The starting design is a helical minibinder of 81 residues: MALSDAERIEAVAERILRIVEATIRSLDIPESLKEALRDFGYTYASLDDVEDGDEAERRLERFKRELELLRRLIRRLEASR

Its target is a nitrogenase-associated protein from Hyphomicrobiales: MANVIFYEKPGCASNARQKALLLASGHQVDARDLWREPWSAPSLRPFFGAKPVPEWFNAASPRVTSGEVNPDAVTPQAALVMMILDPGLIRRPLMRVGDHCESGFDPAAVRRWIGLAGAEAISDCCAMDAA

All structures and outcomes here are computed predictions, untested by experiment. The binder's second helix lays L33, A36, L37, F40 and T43 along a target helix bearing Q77, A78, V81, I84 and L85. Its third helix covers target V81, M82 and L85 with hydrophobic side chains, flanked by two polar links: E66 hydrogen-bonds to target T75, and R76 forms a salt bridge with target E68.

Residues belong to the binder unless marked as the target's. Each mutant is made from and compared with the current lead, initially the starting design.

Would the binder be expected to bind better or worse after A36->T/L37->I/Y44->F?

Prediction: Worse, apparently. T36 and I37 still rest on target V81, and F44 sits closer against target T75, while L73 loses target E68. Two beta-branched residues may suit the helix poorly, but no replacement can be singled out.

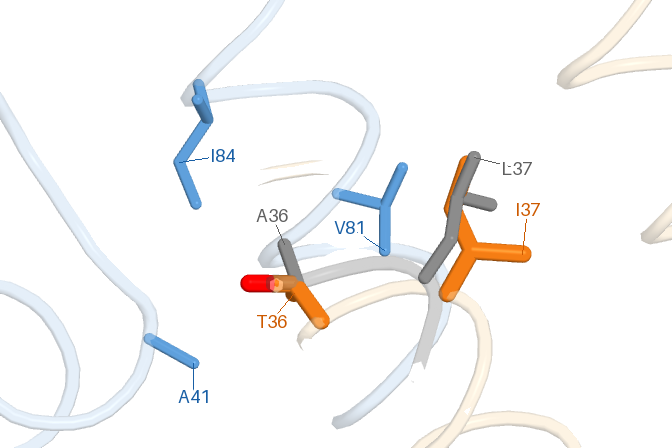
A36->T/L37->I near target A41, V81 and I84, with old side chains gray, new ones orange and target residues blue. In every panel, a dashed line is a polar contact in that particular model; a bond that most other predictions lack is treated as absent in the text.

Is the L37->I/F40->Y/L70->Q mutant predicted to be worse at binding than the current lead?

Prediction: Yes, far worse. It finds no reliable placement. In the lead, L37, F40 and L70 together cover target Q77, A78, V81 and M82, so polar glutamine at 70 plausibly disrupts a largely hydrophobic patch.

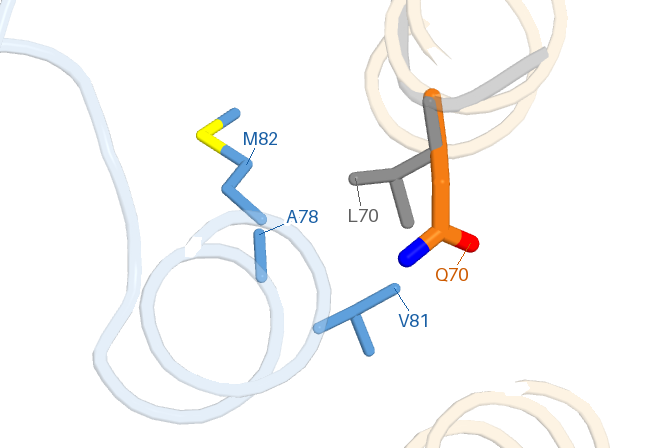
L70->Q laid onto the lead's pose, beside target A78, V81 and M82.

What's the verdict on D39->N/F40->L/T43->N?

Prediction: Neutral, with modelled binding about unchanged. L40 keeps the ring's contacts with target Q77 and A78, N43 still meets target Q77, and position 39 stays peripheral. Position 40 apparently need not be aromatic. The lead stays.

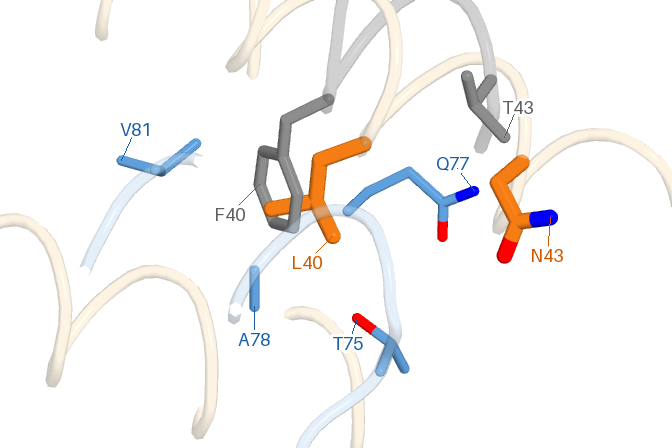
F40->L/T43->N beside target T75, Q77, A78 and V81.

Is A36->K/F40->Q/I74->L an upgrade over the current lead for predicted binding?

Prediction: No, it's a steep downgrade. No dependable complex emerges. Lysine may crowd target V81 where alanine fits, and glutamine removes a hydrophobic cover from target Q77 and A78. The swap at 74, against target L85, is chemically milder, though its effect isn't separable.

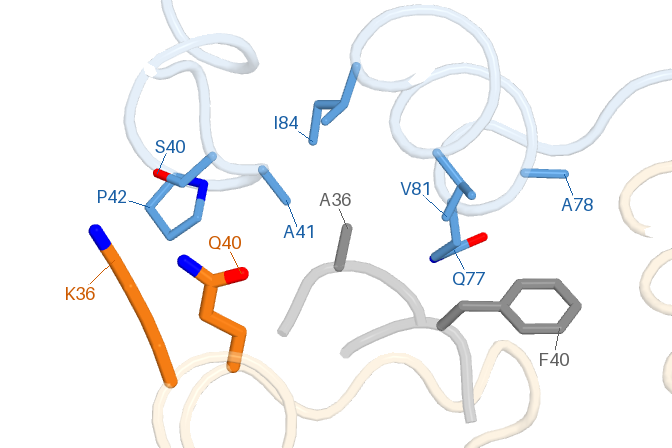
A36->K/F40->Q laid onto the lead's pose, near target A41, Q77, A78 and V81.

What's L73->F likely to do to computed binding?

Prediction: Likely diminish it. Like leucine, the ring touches target R63, V69 and M82, but it trades target E68 for L89. A rigid aromatic group may fit this hollow less comfortably than an aliphatic chain.

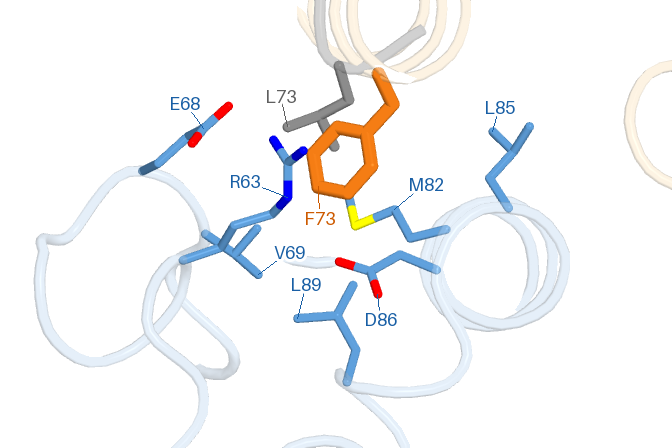
L73->F among target R63, E68, V69, M82 and L89.

Is the A36->S mutant expected to bind less well than the current lead?

Prediction: Yes, less well. Alanine sits against target V81, whereas serine only grazes it and its surroundings, and L73 loses target E68. A hydroxyl probably suits this nonpolar spot poorly, and serine is also a weaker helix former.

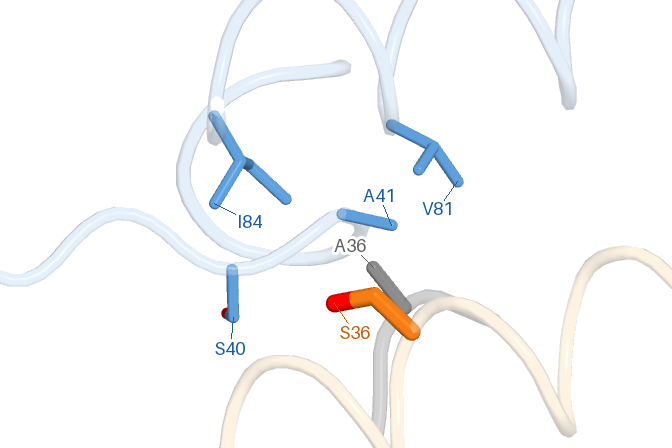
A36->S near target S40, A41, V81 and I84.

Would modelled binding be better or worse after L33->F?

Prediction: Neither, it should be similar. F33 keeps target L85 but gives up target I84, which A36 picks up. Other contacts come and go, apparently cancelling out, and L33 is retained.

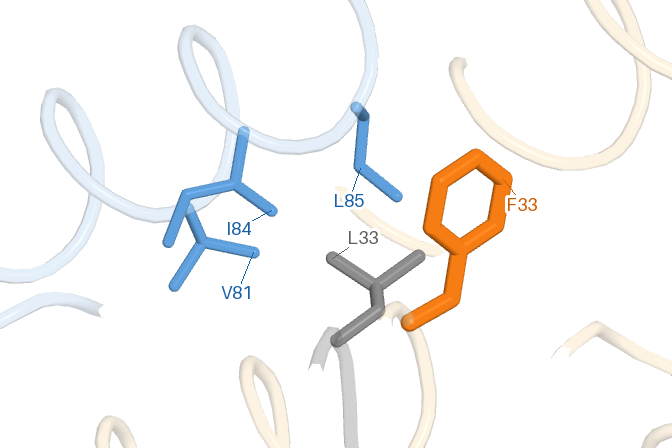
L33->F beside target V81, I84 and L85.

Is the R76->Y mutant predicted to bind worse than the current lead?

Prediction: Yes, much worse. The binder can no longer be placed with confidence. Arginine pairs with target E68 while lying near the like-charged target R63. Tyrosine can form a salt bridge with neither, which suggests that this position needs a charge.

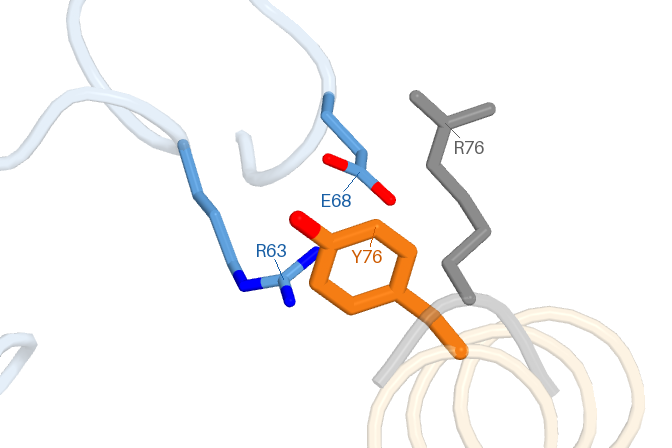
R76->Y beside target R63 and E68.

What's the verdict on L73->M?

Prediction: Favourable, as computed binding improves. Methionine keeps target R63 and M82, lets go of target E68 and V69, and reaches target L85. Its flexible, unbranched chain may follow the hydrophobic surface better. This mutant becomes the current lead.

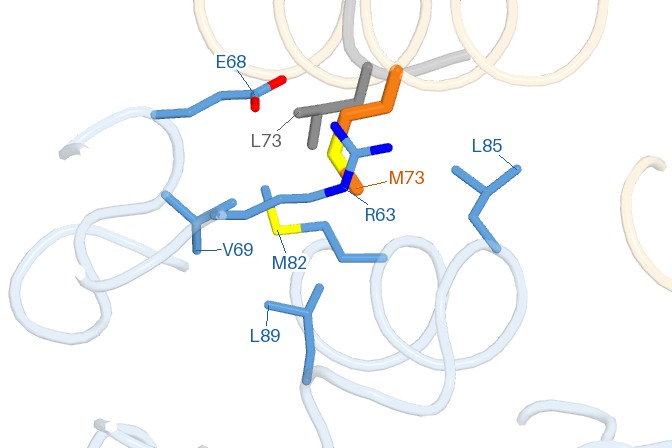
L73->M among target R63, E68, V69, M82 and L85.

Is R62->L an upgrade over the current lead for expected binding?

Prediction: Yes, it's an upgrade. Arginine has no lasting target contact and leucine merely brushes target T75, so the contacts don't explain the gain. L62 joins M73 in the lead.

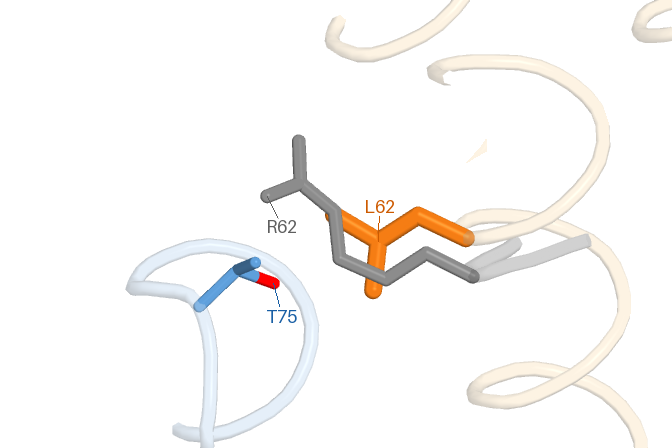
R62->L near target T75.

What's L62->S/E66->K/R76->L likely to do to modelled binding?

Prediction: Likely diminish it sharply. No trustworthy pose remains. The mutant removes both the glutamate that hydrogen-bonds to target T75 and the arginine that pairs with target E68. Losing both polar links is a plausible cause, although S62 may contribute.

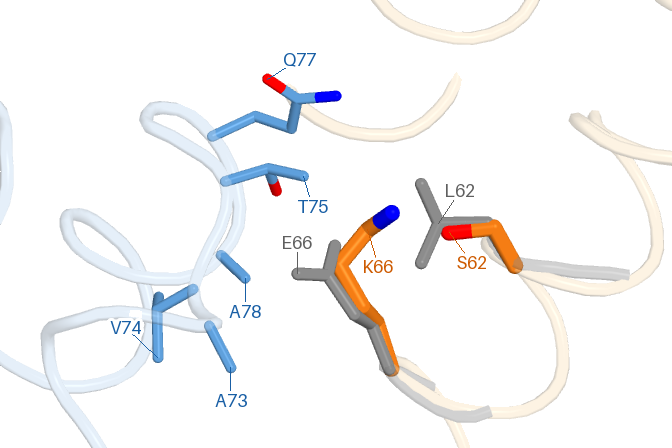
L62->S/E66->K laid onto the lead's pose, near target V74, T75 and A78.

Is the E66->D mutant expected to bind less well than the current lead?

Prediction: Yes, far less well. Glutamate hydrogen-bonds to both the backbone and side chain of target T75. Aspartate loses those bonds and touches only target A78. Since the charge is the same, the shorter reach is probably responsible.

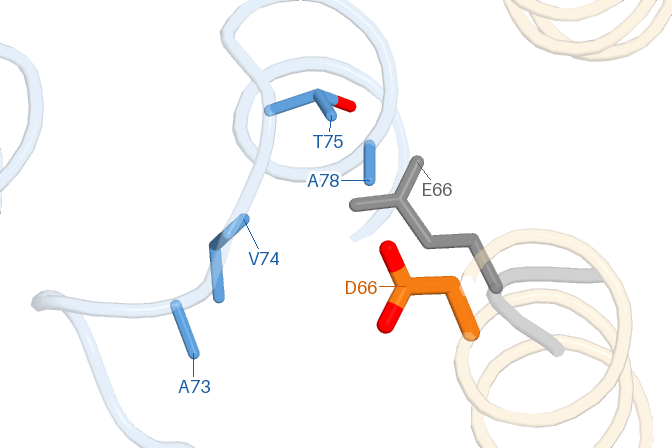
E66->D beside target A73, V74, T75 and A78.

Would predicted binding be better or worse after L37->M/L62->H/L70->S?

Prediction: Much worse, apparently. The mutant has no convincing docked position. In the lead, L37 meets target V81, L62 skims target T75, and L70 lies on target V81 and M82. This second collapse with a polar residue at 70 casts suspicion there, though neither mutant isolates it.

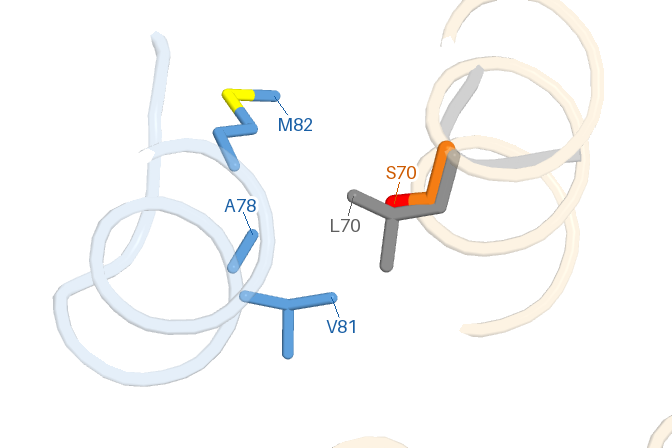
L70->S laid onto the lead's pose, beside target A78, V81 and M82.

Is the S4->A/S32->R/R76->E mutant predicted to be worse at binding than the current lead?

Prediction: No, it's better. Where serine has no steady partner, R32 reaches target P38 and S40 and hydrogen-bonds to the backbone of target W39. E76 switches the salt bridge to target R63, leaving target E68 as the nearby like charge. Position 4 stays off the interface. Either new link could account for the gain, and all three replacements enter the lead.

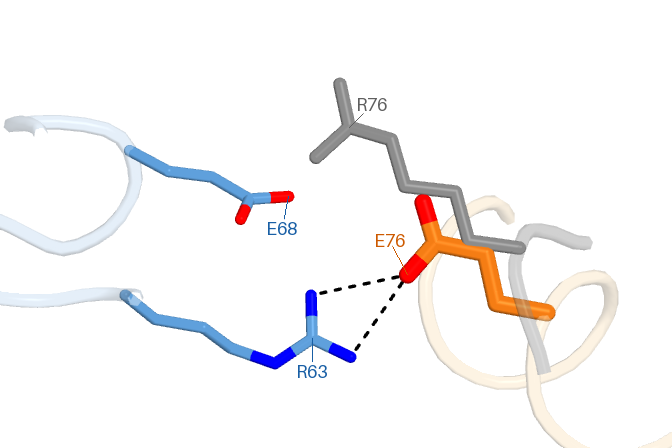
R76->E beside target R63 and E68.

What's the verdict on R32->A/D39->E/M73->F?

Prediction: Unfavourable, with far weaker binding expected. The binder's placement becomes uncertain. Alanine cannot supply arginine's hydrogen bond to target W39, and the methionine against target R63, M82 and L85 gives way to a ring that fares poorly on its own. D39 only skims target Q77, so its replacement may matter less.

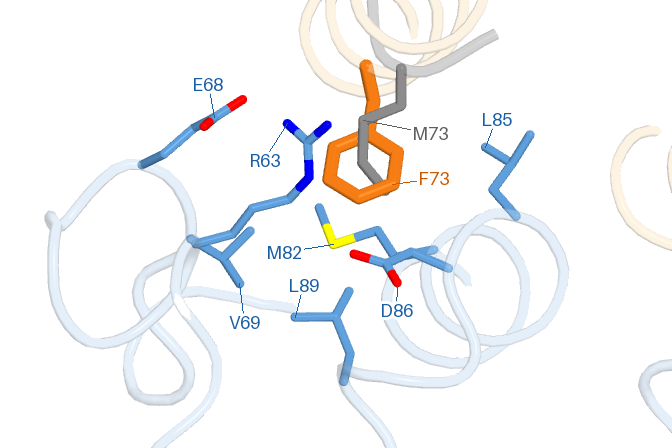
M73->F among target R63, M82 and L85.

Is Y44->A an upgrade over the current lead for computed binding?

Prediction: Yes, it's an upgrade. Tyrosine leans on target T75, while alanine just grazes target Q77. L62 now settles against target T75, F40 gains target V81 and D39 gains target A41, although R32, L33 and L37 shed some contact. Removing the ring may let the helices seat more favourably. A44 is kept.

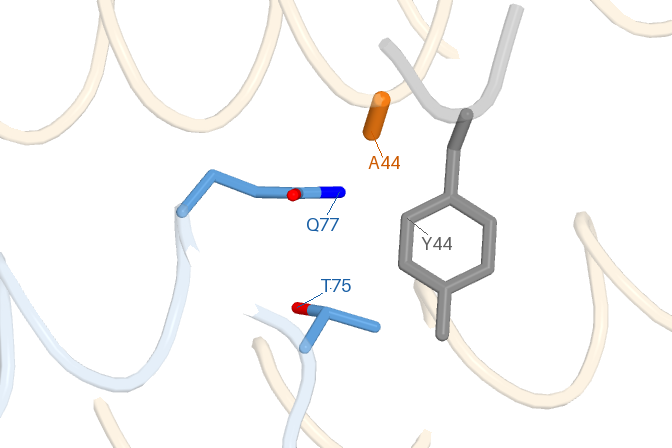
Y44->A near target T75 and Q77.

That mutant is the best design overall, with a confidently modelled interface and far better predicted binding than the start. It carries S4->A/S32->R/Y44->A/R62->L/L73->M/R76->E.

Its sequence is: MALADAERIEAVAERILRIVEATIRSLDIPERLKEALRDFGYTAASLDDVEDGDEAERRLELFKRELELLRRMIRELEASR

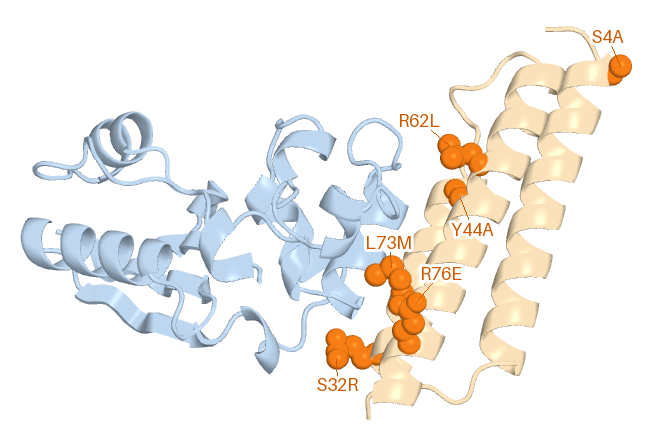
The final complex, with the target pale blue, the binder pale orange and side chains that differ from the start as orange spheres.

Against this target, the predictions favour hydrophobic cover for target A78, V81, M82 and L85, supplied by L33, F40, L69, L70, M73 and I74. Flexible methionine does best of the residues tried at 73, while leucine at 40 and phenylalanine at 33 appear tolerated. Near target T75 and Q77, they favour leucine at 62 and a small alanine at 44.

Around that core, they favour glutamate at 66, long enough to hydrogen-bond to target T75, and a charged residue at 76. In the final design E76 pairs with target R63 and R72 with target E68, while R32 reaches the backbone of target W39, though their separate contributions are unknown. The predictions argue against a shorter side chain at 66, phenylalanine at 73, tyrosine at 76 and serine at 36. On the weaker evidence of combined replacements, they also disfavour polar residues at 70 and glutamine at 40.